Interviewer: An arginine sits at the end of a helix in this site, directly beside an acidic loop. The target is a DUF3775 domain-containing protein from Pseudomonadota, and the binder is a nanobody.

Target sequence: MLDISNAKIAQVIMLSREGKMAEGQLHGFIANLNEDEQASLVAVMWIGREDFDPEDLAEAKRTALAEASAPTEEYLSNQPLLADYLESGLDALGVDVTEAEADVMRR

Starting nanobody: QLQLVESGGGLVQAGGSLRLSCTASGSTIEMGWFRQGPGKEREFVAVIAISLGSTYYVDSVKGRFTISRDNAKNTLYLQMNSLKSEDTAVYYCAAASRGPLFYYDYWGKGTRVTVSS

Folding the sequences together gives this model.
Amino acid sequence: MLDISNAKIAQVIMLSREGKMAEGQLHGFIANLNEDEQASLVAVMWIGREDFDPEDLAEAKRTALAEASAPTEEYLSNQPLLADYLESGLDALGVDVTEAEADVMRR
Amino acid sequence: QLQLVESGGGLVQAGGSLRLSCTASGSTIEMGWFRQGPGKEREFVAVIAISLGSTYYVDSVKGRFTISRDNAKNTLYLQMNSLKSEDTAVYYCAAASRGPLFYYDYWGKGTRVTVSS
């Protein structure tokens, strides 16, 4: 189970796709997530990157919590393919963020 | 232990083209190119997700450089067109293998590219 809302994941995806213009906003948004939210976000990215299979979500989350060697916002905002991996990971997990992404764009 | 071997560097005139290669000794999930110019810090150039196929480029090389991969040969390429003097650098191949990796863990020794005016 993901400990982060679809709206928050959609916001990360949108900020990541805005590139250099949104780097500070992306960094700040991730930094303000709580530890469980950050671990879920990292786990989704790892599943999209194929570090973990989707059925191993709980292990991926535990690993993200246990082995954080740098702030999550620094790690994730330095991933150039973050949006692509997050979308791929959500697809593998059967999570649809299309409505949340549309809401973020209207703002 | 994953090993990365770059090749294809050399001297080229501004406006010219060059193709770099990087052969990996084992499985990778993401590969990329970084470069370090004289007196500068190492900077990101381009990346490819091996399974997904998505690519991303630093703004200064977009439209001029193309990252690609030959899956059968475990070989990463960087096609560099319309080269400029500011592209002069040692180019490094980097890779991530499957596992909970927070950083690129594997780096090549680099191949030198010099762009003359």

Designer: Nothing here is measured; both structures and binding outcomes are computed predictions. Numbering runs sequentially along each chain, without an antibody scheme.

Interviewer: The binder's R98, in its third binding loop, CDR3, rests against target D51 and forms a salt bridge with D53. T55, in CDR2, grazes target L81. What does T55→I/R98→K do to binding?

Designer: Predicted binding weakens, so the start remains the working design. I55 still grazes L81, while K98 only brushes target E50 and D51. Keeping the charge apparently does not make up for looser contact.

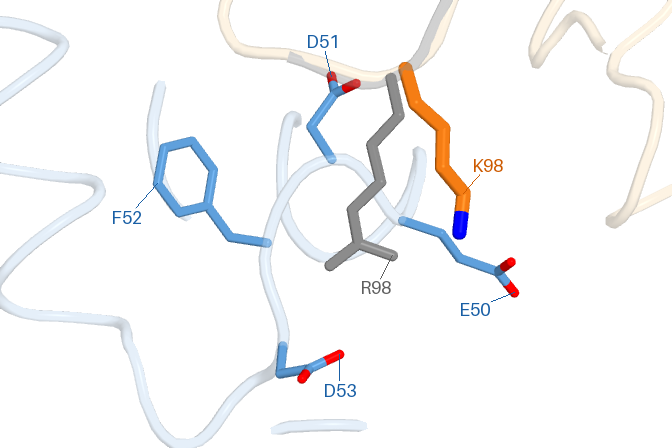
R98→K near target E50, D51, F52 and D53, with the old side chain gray, the new one orange and target residues blue. These views use one predicted model apiece and draw its polar contacts as dashes; only those that persist from model to model count as bonds in the text.

Interviewer: I29, in CDR1, leans on that target arginine, R49, and S51, in CDR2, hydrogen-bonds to target E50. Is I29→E/S51→R expected to bind less well?

Designer: Yes, weaker binding is predicted. The new charges look complementary on paper, but the variant has no reliable pose, so contacts cannot explain the result.

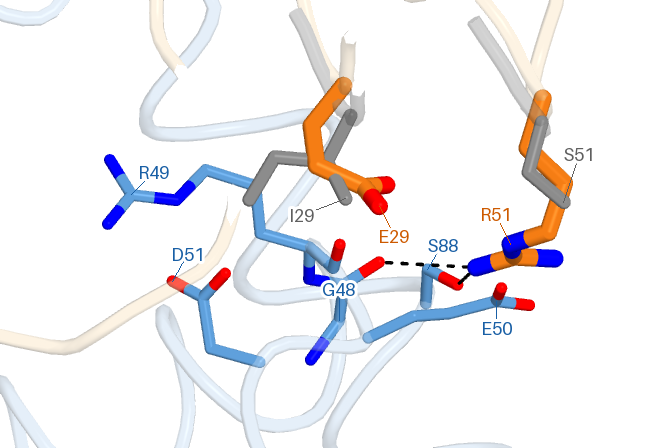
I29→E/S51→R beside target R49, E50 and D51.

Interviewer: V47, at the edge of CDR2, lies against target P80 and L81. Does V47→W/S51→N, which also replaces the serine bonded to E50, reduce predicted binding?

Designer: Yes, the predicted drop is large, and the binder cannot be placed with confidence. Tryptophan may be too bulky there, though the asparagine could also contribute.

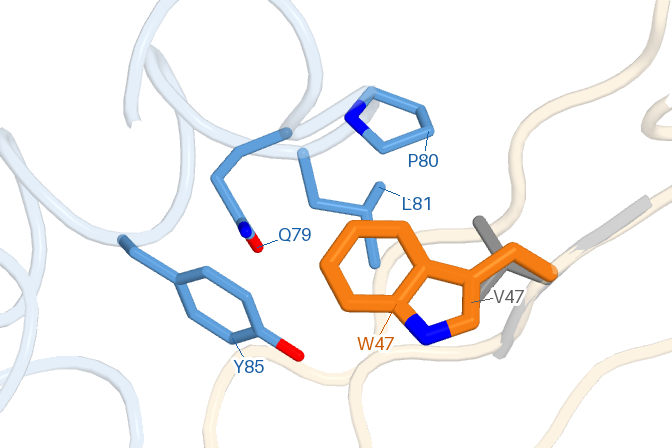
V47→W laid onto the earlier design's pose, near target P80, L81 and Y85.

Interviewer: Binder V47 and Y56 both touch target P80, while L52, in CDR2, meets the target helix at D84, Y85 and S88. Where does V47→I/L52→I/Y56→R stand against the working design?

Designer: Far behind in the prediction, with no trustworthy pose. Even conservative swaps alter side-chain shape, but I cannot separate their effect from the arginine's.

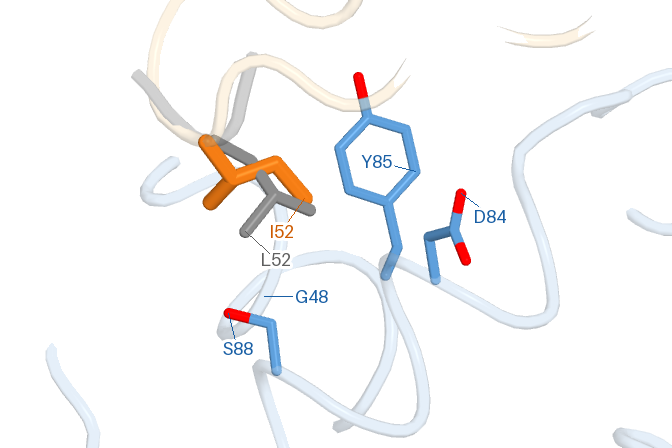
L52→I beside target D84, Y85 and S88.

Interviewer: I29 rests on target R49, and F102, in CDR3, has no steady partner. What consequence does I29→T/F102→Y have?

Designer: Predicted binding becomes much stronger, and this becomes the working design. T29 touches and hydrogen-bonds to target R49 and D51, binder S51 settles against target E50, and Y102 just brushes target Y75. A small hydroxyl-bearing side chain plausibly suits that charged patch, although neither swap is isolated.

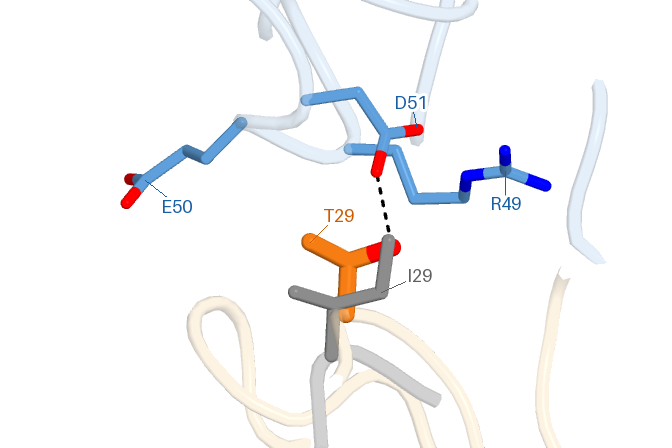
I29→T beside target R49, E50 and D51.

Interviewer: S51 bonds to target E50, L52 lies along the target helix, and A96, in CDR3, skims target R49. Would you expect S51→Y/L52→M/A96→W to bind less well?

Designer: Yes, weaker binding is expected. M52 keeps the helix contacts and W96 still only skims R49, but Y51 meets E50 without a hydrogen bond. The pose shifts, bringing binder Y102 onto target W46, A68 and Y75 and taking binder Y103 off target Q79. The lost bond may be part of the cost.

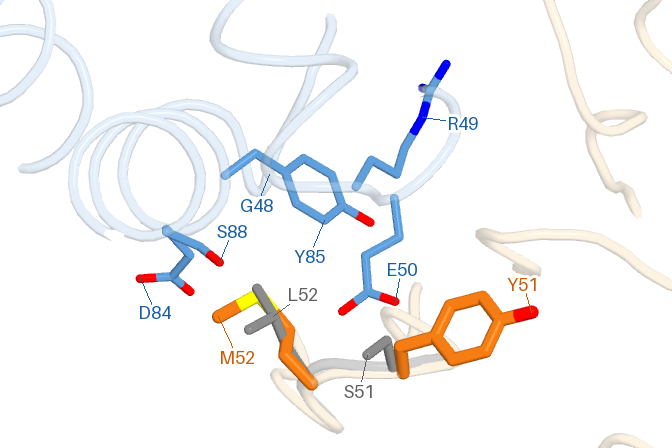
S51→Y/L52→M near target E50, D84, Y85 and S88.

Interviewer: T29 bonds to target R49 and D51. Y103, in CDR3, also bonds to R49 and lies against target Y75 and Q79. Does T29→K/Y103→G reduce modelled binding?

Designer: Yes, sharply, in the prediction. K29 touches R49 and bonds to the target's E50 backbone but loses threonine's bonds. G103 hardly reaches Y75, and binder S54 loses its bond to target D84. Lysine beside arginine may be unfavorable, though both swaps remove contacts.

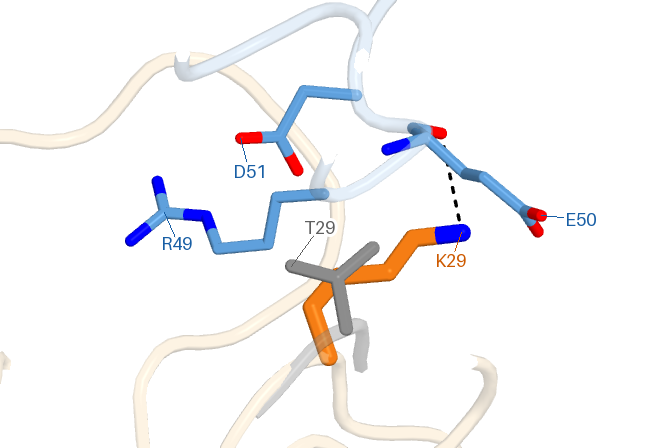
T29→K beside target R49, E50 and D51.

Interviewer: The binder's A49, in CDR2, touches target Y85, S51 bonds to target E50, and G99 makes a backbone hydrogen bond with target Y75. Where does A49→R/S51→K/G99→W stand?

Designer: Far behind the working design in predicted binding, without a dependable pose. Three small residues become large together, so crowding is a reasonable guess.

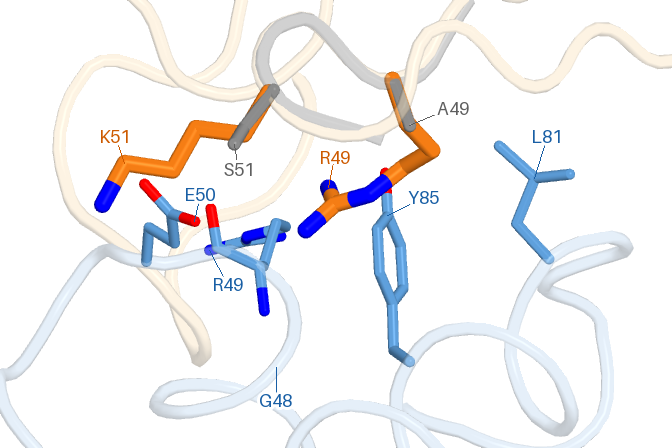
A49→R/S51→K laid onto the earlier design's pose, near target E50, L81 and Y85.

Interviewer: In CDR3, A96 skims target R49, Y102 brushes target Y75, and Y103 holds target R49, Y75 and Q79. What follows from A96→I/Y102→F/Y103→G?

Designer: Computed binding strengthens, and all three swaps carry forward. I96 presses on R49, and F102 nestles among target W46, E67, A68 and Y75. Binder R98 gains a salt bridge to target D53, and L101 a backbone bond to Y75. G103 gives up tyrosine's contacts, but its flexibility may let the loop settle better.

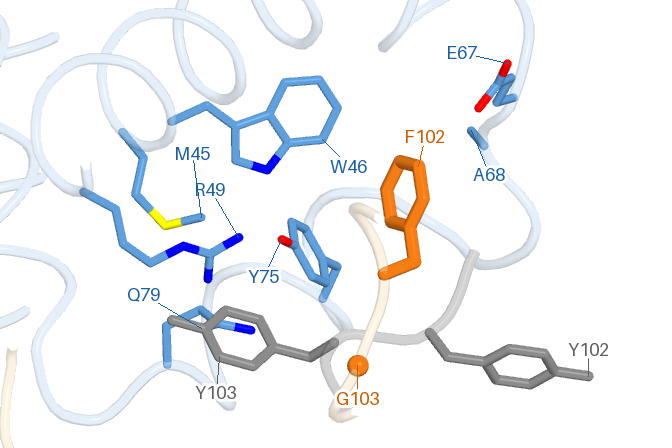
Y102→F/Y103→G near target W46, R49, E67, A68 and Y75.

Interviewer: E30, in CDR1, hydrogen-bonds to target Y85, and I96 now lies on target R49. Is E30→Q/I96→Y expected to bind less well than the working design?

Designer: Yes, much weaker binding is predicted. Q30 keeps the bond, and Y96 even bonds to R49 and touches target D51. However, binder F102 loses its packing with target W46, as does S51 with target E50. The larger ring may unsettle the fit, or glutamate's charge may matter.

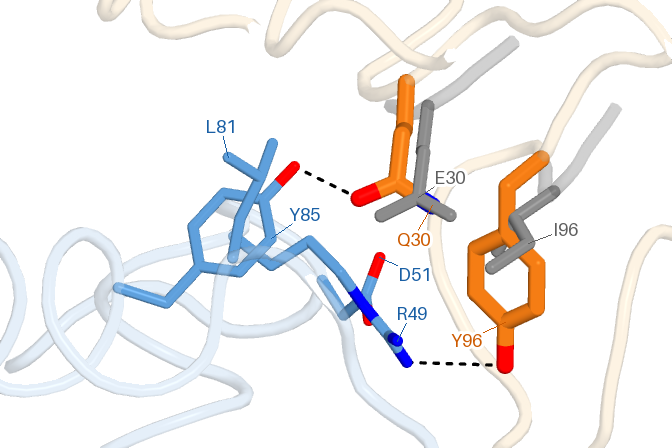
E30→Q/I96→Y near target R49, D51 and Y85.

Interviewer: T55 grazes target L81, I96 contacts target R49, and R98 engages target D51 and D53. Does T55→L/I96→V/R98→L reduce computed binding?

Designer: No, predicted binding roughly holds, and the working design stays. L55 and V96 keep similar contacts, while L98 lies against target W46, D51 and F52. Other bonds rearrange, with binder T29 gaining one to R49 and L101 losing one to target Y75. New packing may offset the missing salt bridge.

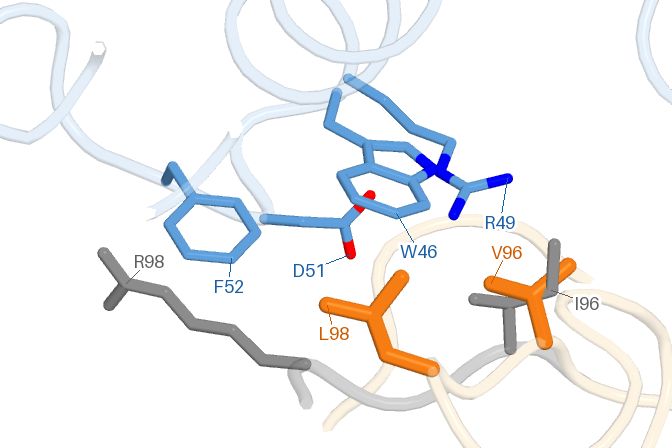
I96→V/R98→L near target W46, R49, D51 and F52, with the old binder laid onto the new pose.

Interviewer: S51 touches and hydrogen-bonds to target E50, while T55 scarcely meets target L81. Where does S51→R/T55→W place?

Designer: Behind the working design, by prediction. R51 forms a salt bridge with E50, and W55 remains marginal. The contacts do not readily explain the loss, though a long, flexible arginine may cost more to hold in place than serine.

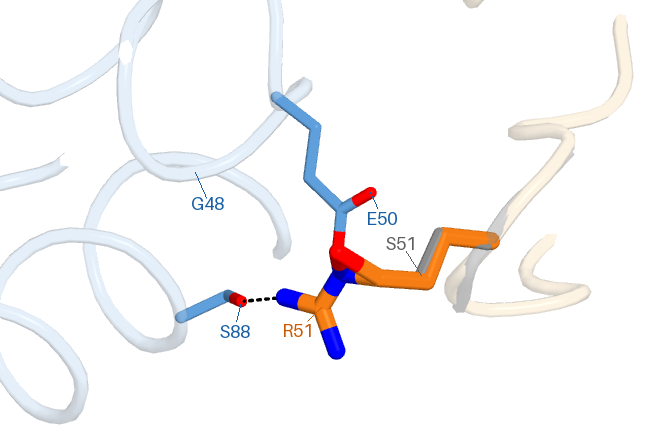
S51→R near target G48, E50 and S88.

Interviewer: S54, in CDR2, hydrogen-bonds to target D84, and I96 rests on target R49. How does S54→E/I96→Q affect binding?

Designer: Modelled binding becomes far weaker. Q96 still touches R49, but E54 puts a negative charge close to D84 where a hydrogen bond was. Repulsion is the likely problem, though the glutamine may add to it.

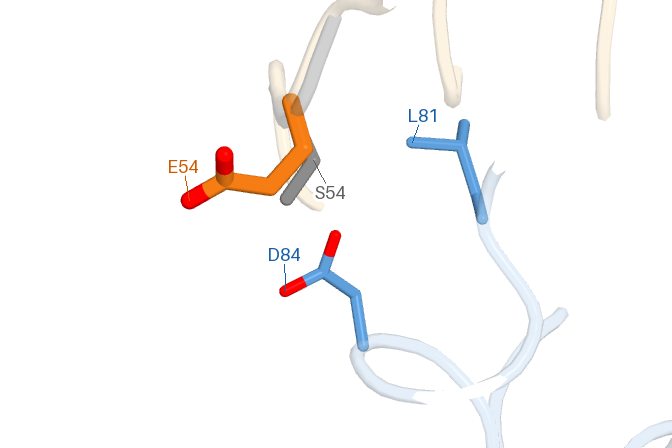
S54→E beside target L81 and D84.

Interviewer: Binder A49 touches target Y85. L101, in CDR3, covers target W46 and F52 and makes a backbone bond to Y75. Is A49→S/L101→S predicted to bind less well?

Designer: No, comparable binding is expected, and the working design is kept. S49 adds a hydrogen bond to Y85, and S101 has backbone bonds to target R49 and Y75. These may balance the loss of leucine's packing and of binder S51's bond to target E50.

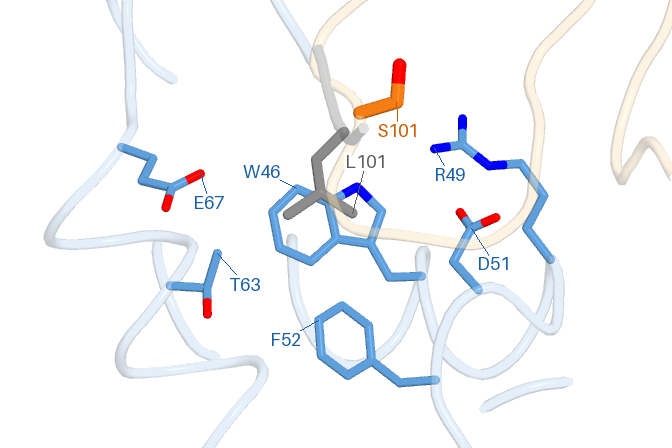
L101→S near target W46, R49 and F52.

Interviewer: T29 touches target R49 and bonds to D51, while binder A49 sits against target Y85. Does T29→W/A49→K reduce modelled binding?

Designer: Yes, the predicted reduction is large. No convincing pose emerges, so I can only suspect that these positions lack room for such big side chains.

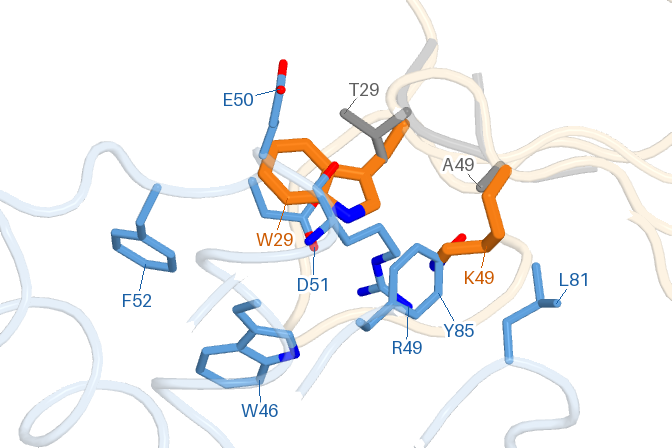
T29→W/A49→K laid onto the earlier design's pose, near target R49, D51 and Y85.

Interviewer: P100, in CDR3, has no lasting target contact, and F102 sits among target W46, E67, A68 and Y75. Where does P100→G/F102→Y stand?

Designer: Ahead of the working design in predicted binding, so both swaps are kept. Y102 retains those contacts, reaches target A64 and hydrogen-bonds to its backbone. Binder L101 gains a backbone bond to target R49. The added hydroxyl is a plausible cause, though G100, still without a steady contact, may help by relaxing the loop.

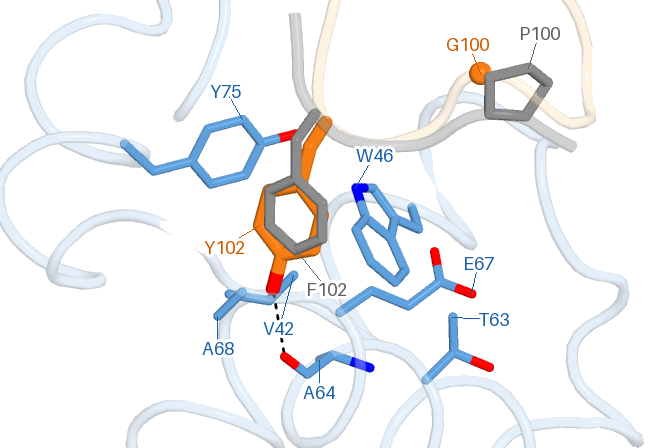
P100→G/F102→Y near target W46, A64, E67, A68 and Y75.

Interviewer: Which design ranks highest overall?

Designer: That one, carrying I29→T/A96→I/P100→G/F102→Y/Y103→G. It is predicted to bind far better than the start, and its interface is modelled with confidence.

Its sequence: QLQLVESGGGLVQAGGSLRLSCTASGSTTEMGWFRQGPGKEREFVAVIAISLGSTYYVDSVKGRFTISRDNAKNTLYLQMNSLKSEDTAVYYCAAISRGGLYGYDYWGKGTRVTVSS

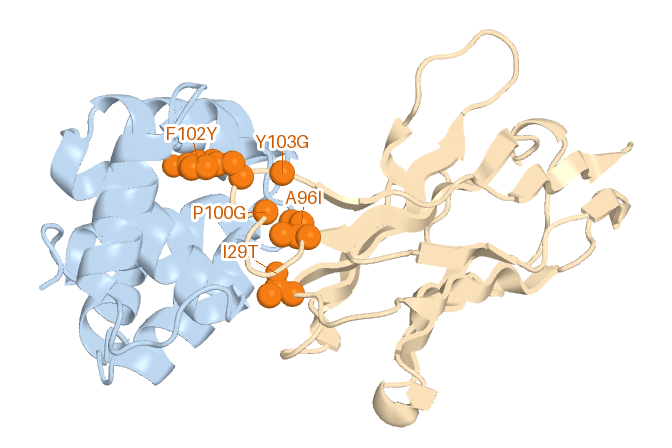
The whole final complex, with the target pale blue, the binder pale orange and side chains that differ from the start as orange spheres.

Interviewer: What does this target want from a binder?

Designer: The swaps come in groups, so each preference is an inference. Around target R49 and D51, the predictions favor a small hydrogen-bonding residue at binder position 29, such as threonine, and a branched aliphatic one at 96. They favor an aromatic ring at 102 against target W46 and Y75, preferably tyrosine reaching the A64 backbone, in a loop with glycines at 100 and 103. There is some latitude nearby: variants with leucine at 98 or serine at 101 hold level when other contacts appear.

Across the rest of the site, the favored design keeps binder S51 and S54 bonded to target E50 and D84, E30 and a small residue at 49 against target Y85, and V47, L52 and Y56 packed along the target stretch from P80 to S88. The predictions argue against long or bulky side chains at binder positions 29, 49 and 51, large rings at 47 or 96, and an acid facing target D84. They favor a close fit over simply adding an opposite charge.